Client: The target is the Tir chaperone protein CesT from Pseudovibrio, or possibly one domain of it. The site consists mostly of beta strands and their connecting loops.

Target sequence: MSKAYFNETMAKLAASWQGAHCRELDDASWLLVFSQDLTASADYCPFTEQLVLFAPVITLDSQTRNTDFLLRLLNANFSWDETKGACFAIEQDIIALVWRHPLKMLEQIKLQDALLSFSETVSHWKSRMQEVEQTAETMASSVPDNGVLC

Starting minibinder, 94 residues: SSEEREERRAYFQRVMRNLAEQAAARYGFDEERVLRLLQLALRQAEGERSEEERRRIEEEIERIFAELAREGRGDEELKWLRALVEIIRELARQ

Computed backbone of the complex, before any changes:
């Protein structure tokens, strides 16, 4: 399977499917804007021959950059039920969800359904992360950490 | 209607924020800078704009790209970012 097959698959999807506005941004890199404004990228990875879906969830800050929070994200990766087959990843201080599928196995799934499922998963976690961020801001404003050992 | 205009405005604010997050995640662009760039693109594409106002907005957009190039951004990154500007223009025509 090749880059050309991936681009053809995405072009056919863009022409026939109304779940998202799809546009090729670069060679074998597409952006989808779903009807509810969520965005995701669809890329071809030549090293693994996979279609890769990617969507940012939250940008880390001083309150969310902590071990307990990150460990919970790793635990969620272990339970595929919580991420519906996607995985949390980090890039440039961005927590993102990533879904990967072999290109040669793509015809064995309904790509439109996978895209919608991914978008719903991302939307769910963005809302959940906003709740965590609000809680962390409230706690951080009330207690400075001045750990001193004598 | 005013309700439809507010829904459209809210839609574009969410889309532009999501696109800015994509840019930050993919290439490390500053989210607020990307957001300002996309807001200019939206403003340029919306409503009745004089040719002079469209030109002034285009000049500001090109100034931002020139600044990014001077900061060391490569051609591939800038081409990708220009495609986001085009996405906003395309959506605004709908």
């Amino acid at each position: 399977m090749s880059k050309a097959y991936f681009n053809e698959t995405m072009a056919k999807l863009a022409a026939s499917w109304q779940g998202a506005h799809c546009r090729e941004l670069d060679d074998a890199s597409w952006l989808l804007v779903f009807s509810q404004d969520l965005t995701a990228s669809a890329d071809y990875c030549p090293f693994t021959e996979q279609l890769v879906l990617f969507a940012p969830v939250i940008t880390l800050d001083s309150q969310t950059r902590n071990t307990d929070f990150l460990l919970r994200l790793l635990n969620a990766n272990f339970s595929w039920d919580e991420t519906k087959g996607a995985c949390f990843a980090i890039e440039q201080d961005i927590i993102a969800l990533v879904w990967r599928h072999p290109l040669k196995m793509l015809e064995q799934i309904k790509l439109q359904d996978a895209l919608l499922s991914f978008s719903e998963t991302v939307s769910h976690w963005k809302s959940r992360m906003q709740e965590v961020e609000q809680t962390a801001e409230t706690m951080a404003s009330s207690v400075p950490d001045n750990g001193v050992l004598c | 209607s005013s309700e439809e205009r507010e829904e459209r405005r809210a839609y574009f604010q969410r889309v532009m924020r999501n696109l800015a997050e994509q840019a930050a995640a993919r290439y490390g662009f500053d989210e607020e800078r990307v957001l300002r760039l996309l807001q200019l693109a939206l403003r340029q594409a919306e409503g009745e704009r004089s040719e002079e106002e469209r030109r002034r907005i285009e000049e500001e957009i090109e100034r931002i790209f020139a600044e990014l190039a001077r900061e060391g951004r490569g051609d591939e990154e800038l081409k990708w970012l220009r495609a986001l500007v085009e996405i906003i223009r395309e959506l605004a025509r709908q």

Consultant: The binder meets that site mainly through helices 1 and 4. All structures and binding effects here are inferred by computation, not measured.

Client: True or false: the binder mutation Y27L is predicted to favor binding.

Consultant: False; it is predicted to disfavor binding strongly. Y27 on helix 1 only grazes target Q92, yet the leucine candidate cannot be placed reliably on the target. That slight contact does not explain the loss. The starting design remains the parent, meaning the best so far.

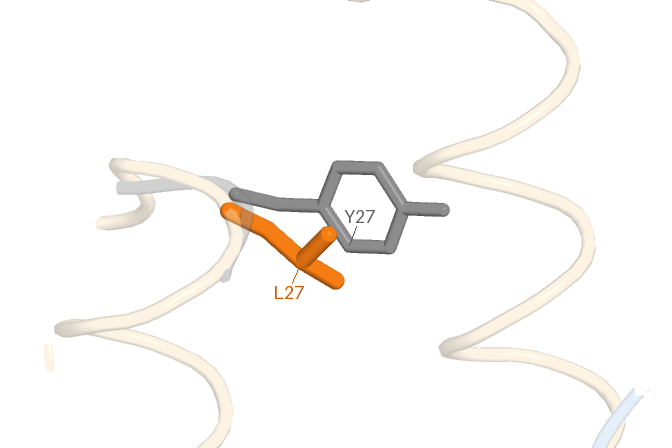
Y27L, with the old side chain gray and the new one orange; target residues, blue in other close-ups, are too distant to appear. Throughout, dashed lines are the polar contacts of just the one model drawn; some don't hold up in repeat predictions, and the text doesn't count them.

Client: Is A24K likely to harm binding?

Consultant: No, it is predicted to help. A24 on helix 1 hardly reaches target Q92 and I94. Lysine rests against I94 and forms a salt bridge with target D93, so its length and charge probably both suit this spot. Binder K79 and E86 also gain contacts with target D26 and R23, respectively. This candidate becomes the parent.

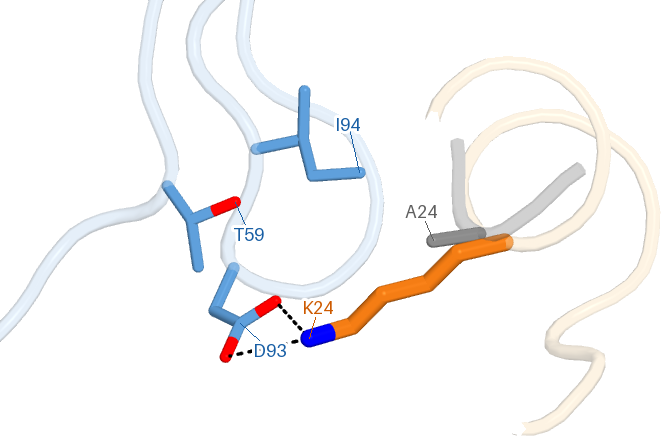
A24K beside target T59, D93 and I94.

Client: Is Q22F expected to enhance or reduce affinity?

Consultant: It is expected to reduce it. Q22 on helix 1 touches target L31, F54 and P56 and hydrogen-bonds to the F54 backbone. Phenylalanine adds target T39, A40 and S41 but cannot make that bond, suggesting that a polar anchor matters more here than extra packing. Q22 stays.

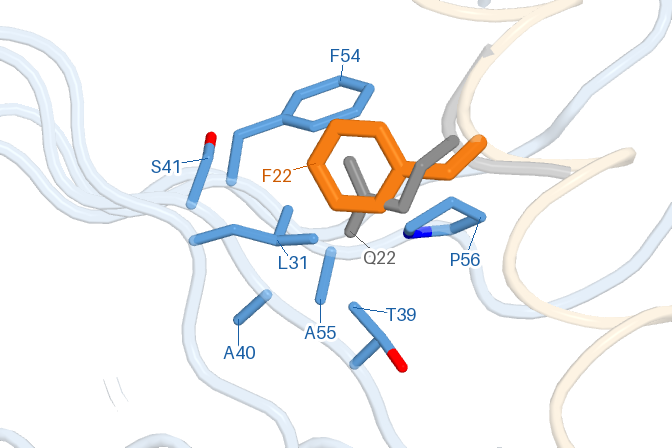
Q22F among target L31, T39, S41, F54 and P56.

Client: True or false: relative to the parent, K79R would favor binding.

Consultant: False; predicted binding is about the same. Either positive side chain on helix 4 pairs with target D26, although binder K24 loses its bridge to target D93 in this candidate. The parent keeps K79.

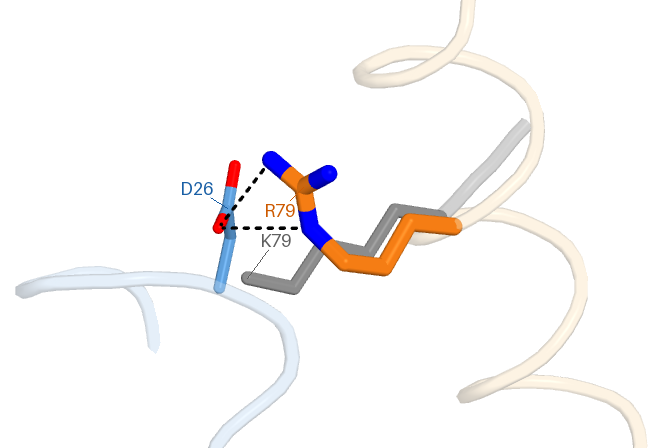
K79R beside target D26.

Client: Is N18R likely to be harmful?

Consultant: Yes, it is predicted to be very harmful. N18 on helix 1 hydrogen-bonds to the backbone of target D37 and lies against target T39. With arginine, no dependable bound arrangement emerges, perhaps because a long, charged side chain does not fit. N18 stays.

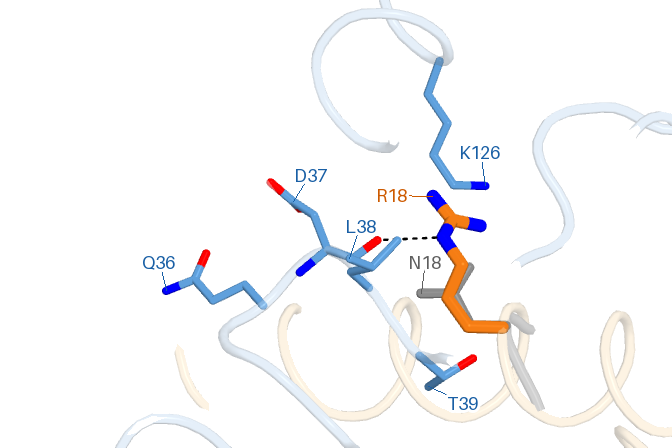
N18R near target D37, T39 and K126.

Client: Would V15I+N18G raise or lower affinity?

Consultant: It is expected to do neither. On helix 1, isoleucine keeps valine's contact with target V33 and adds target D37 and T39, while glycine gives up the hydrogen bond to the D37 backbone. A gain may offset a loss, but the pair cannot establish that. Neither mutation is kept.

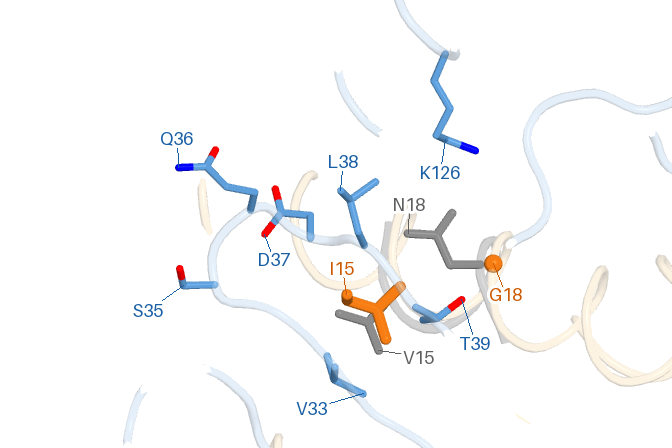
V15I+N18G near target V33, D37 and T39.

Client: True or false: A25R would favor binding.

Consultant: False; modelled binding worsens. A25 on helix 1 sits against target F54 and I94, whereas arginine only skims target P56 and I94. Binder E21 also loses its salt bridge to target K126. This hydrophobic patch probably suits a charge poorly, and the parent is unchanged.

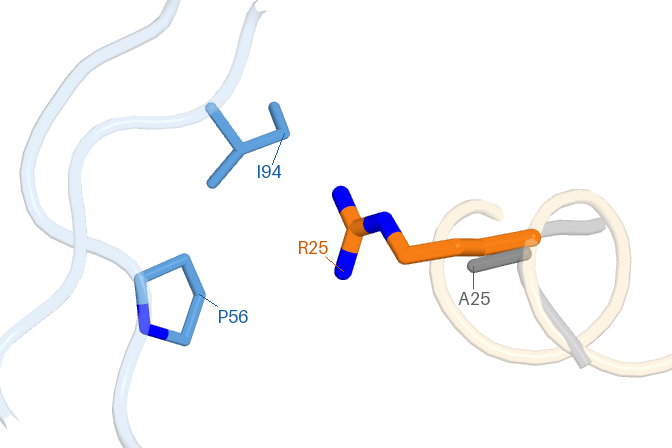
A25R near target P56 and I94, with the old binder overlaid on the new pose.

Client: Is R14Q+E21D likely to hurt binding?

Consultant: No, the prediction is a benefit, and both mutations enter the parent. On helix 1, Q14 still touches target D37 and D21 still touches target P56, but the former salt bridges to target D37 and K126 are gone. The contacts do not explain the gain, and neither mutation can be credited alone.

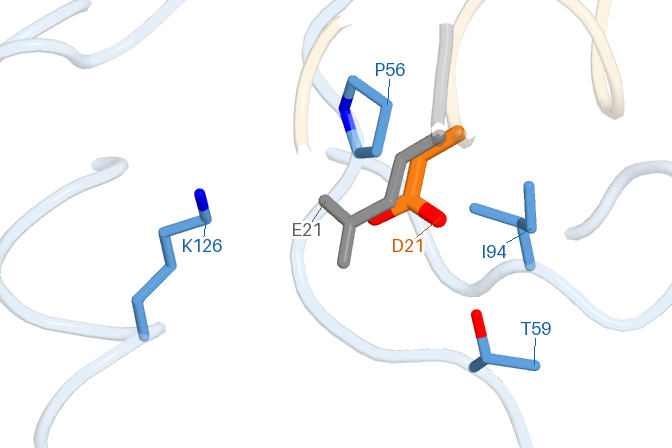
E21D near target P56, T59, I94 and K126.

Client: Is E90D expected to be affinity-enhancing or affinity-reducing?

Consultant: It is expected to be reducing. E90 on helix 4 hydrogen-bonds to target H21 and both packs and pairs with target R23. Aspartate keeps the salt bridge but loses the hydrogen bond and the R23 packing, plausibly falling short in this parent's geometry. E90 stays.

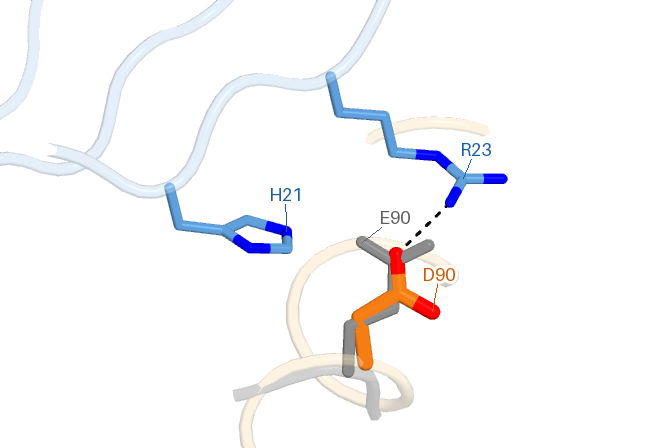
E90D beside target H21 and R23.

Client: True or false: Y11E+A25F would improve on the parent.

Consultant: False; predicted binding is far worse. On helix 1, position 11 shifts from target D37 to Q36, while F25 extends from target F54 to E91, I94 and A96. Binder N18 and Q22 lose hydrogen bonds to target K126 and the F54 backbone. An added acid near target D37 may be unfavorable, but this candidate isolates neither mutation. Both are dropped.

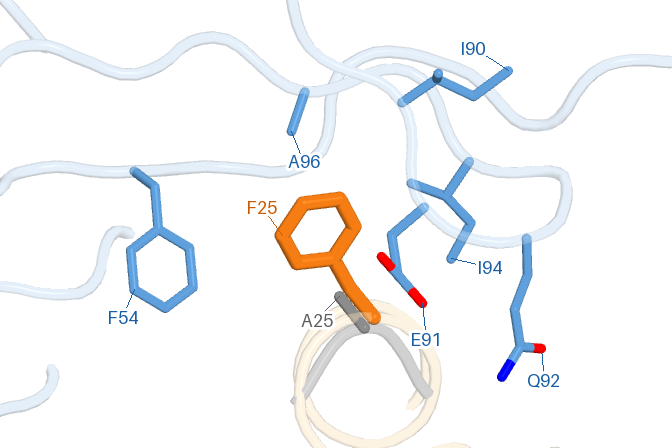
A25F among target F54, E91, I94 and A96.

Client: Is I87V likely to be harmful?

Consultant: No, it is predicted to be beneficial. On helix 4, valine retains target R23 and L31 but lets go of target L25, and binder L84 now reaches L31. The smaller side chain may let the helix settle more snugly. V87 is carried forward.

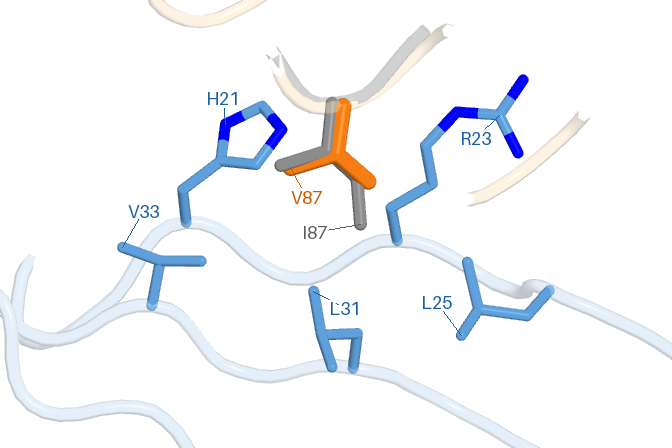
I87V near target R23, L25 and L31.

Client: Should A25F+E76R enhance or reduce affinity?

Consultant: It is expected to enhance it. Where alanine touches only target F54, F25 also covers target I90, E91, I94 and A96. On helix 4, R76 replaces a like-charge encounter with target D26 by a salt bridge. Binder Q22 gains a hydrogen bond to target S41, while binder N18 loses its bonds to target D37 and K126. Fuller packing and matched charge may both contribute. Both mutations join the parent, so F25 is acceptable in this company.

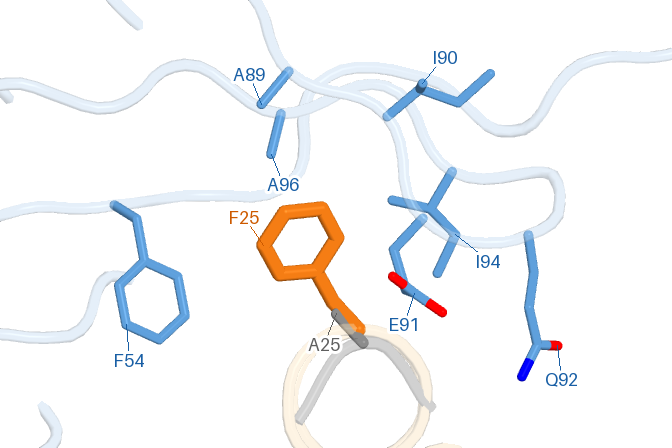
A25F among target F54, I90, E91, I94 and A96.

Client: True or false: on this new parent, E90D would favor binding.

Consultant: False; computed binding is essentially unchanged. This time aspartate preserves glutamate's contacts with target H21 and R23, including the hydrogen bond. The cost of shortening apparently depends on the surrounding design. E90 remains.

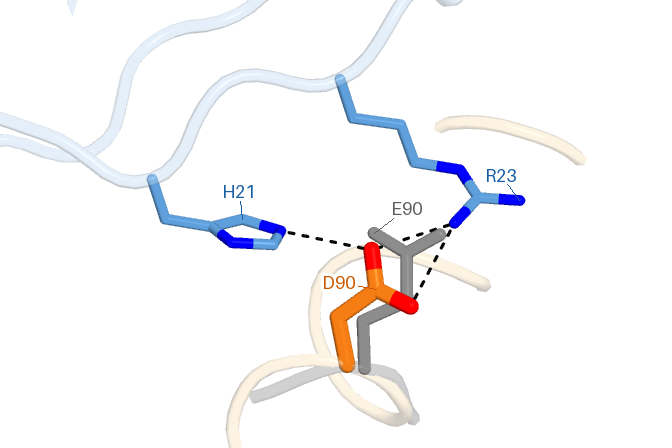
E90D with target H21 and R23.

Client: Is E86F+V87I likely to harm binding?

Consultant: Yes, the predicted harm is large. Both helix 4 positions keep their target partners, R23 for position 86 and R23 and L31 for 87. However, binder L84 and L91 lose target L31 and V33, and binder Q22 loses its bond to target S41, despite gains elsewhere on helix 1. The combined bulk may unseat helix 4. Neither mutation is kept.

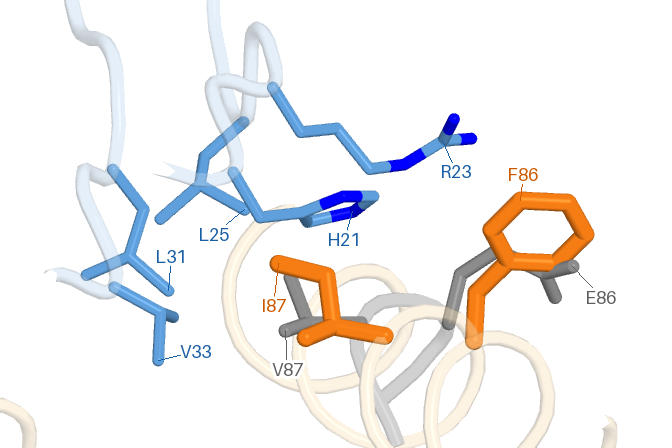
E86F+V87I near target R23, L31 and V33.

Client: Would L84V strengthen or weaken binding?

Consultant: It is expected to weaken it. L84 on helix 4 reaches target L31, whereas the shorter valine touches target L25 instead. Leucine's reach to L31 seems the more useful, and L84 stays.

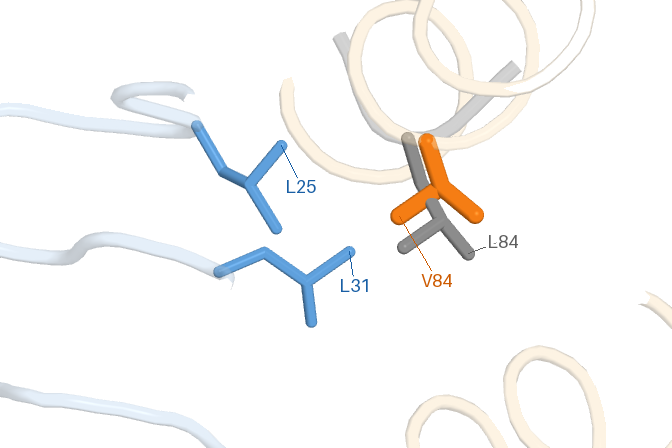
L84V beside target L25 and L31.

Client: True or false: Y11W+Q94L would favor binding.

Consultant: False; predicted binding hardly moves. Tryptophan on helix 1 lies against target Q36 just as tyrosine does. At the binder's tail, leucine gives up glutamine's hydrogen bond to target H21 and finds no lasting contact. That bond looks dispensable in this pairing. The parent stands.

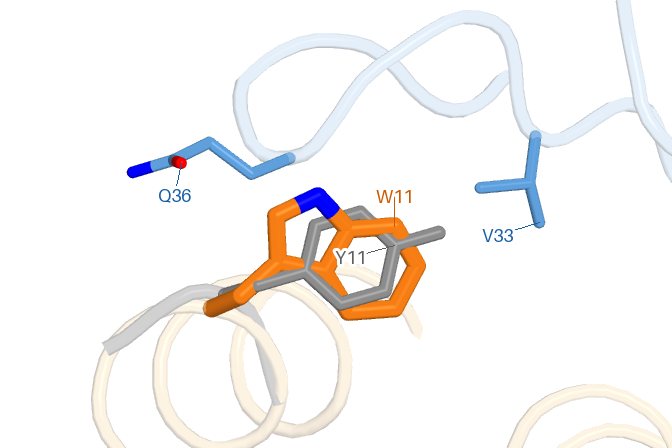
Y11W near target V33 and Q36.

Client: Is Q14R+D21R likely to be harmful?

Consultant: Yes, it is predicted to be much worse. On helix 1, R14 trades target Q36 for a salt bridge with target D37. R21 keeps target P56 but loses target I94 and brings positive charge near target K126, while binder Q22 loses target L31. Repulsion is a plausible cause, though the mutations are not separated. Both are dropped.

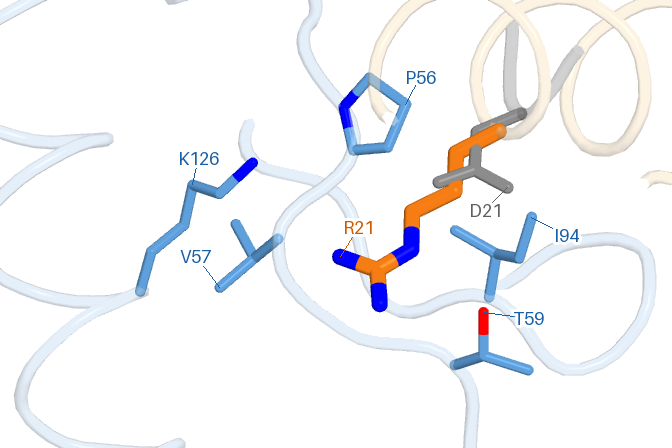
D21R near target P56, I94 and K126.

Client: Which design is best overall?

Consultant: The one carrying R14Q+E21D+A24K+A25F+E76R+I87V, which is predicted to bind far better than the start, with a confidently modelled interface.

Its sequence: SSEEREERRAYFQQVMRNLADQAKFRYGFDEERVLRLLQLALRQAEGERSEEERRRIEEEIERIFAELAREGRGDRELKWLRALVEVIRELARQ

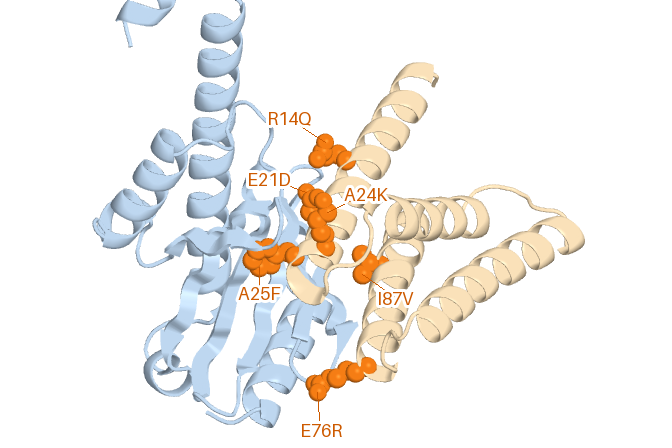
The final complex, with the target pale blue, the binder pale orange and side chains that differ from the start as orange spheres.

Client: What does this target want from a binder?

Consultant: On binder helix 1, the predictions favor a hydrogen-bonding glutamine at 22 against the target's strands and a lysine at 24 reaching target D93. An aromatic residue at 25 covers target F54 and I94, though it is favored only alongside R76. Binder N18 bonds to the backbone of target Q36, and binder R26 pairs with target D43.

On helix 4, they favor a positive residue at 76 facing target D26 and an acid at 90 engaging target H21 and R23. Hydrophobic binder residues W80, A83, L84, V87 and L91 cover target L25, L31 and V33, with leucine preferred at 84 and the smaller valine at 87.

The predictions argue against arginine at binder positions 18 or 25, phenylalanine at 22 and leucine at 27, and against the pairs Y11E+A25F, E86F+V87I and Q14R+D21R. They favor side chains matched to their surroundings in size and charge over simply adding contacts.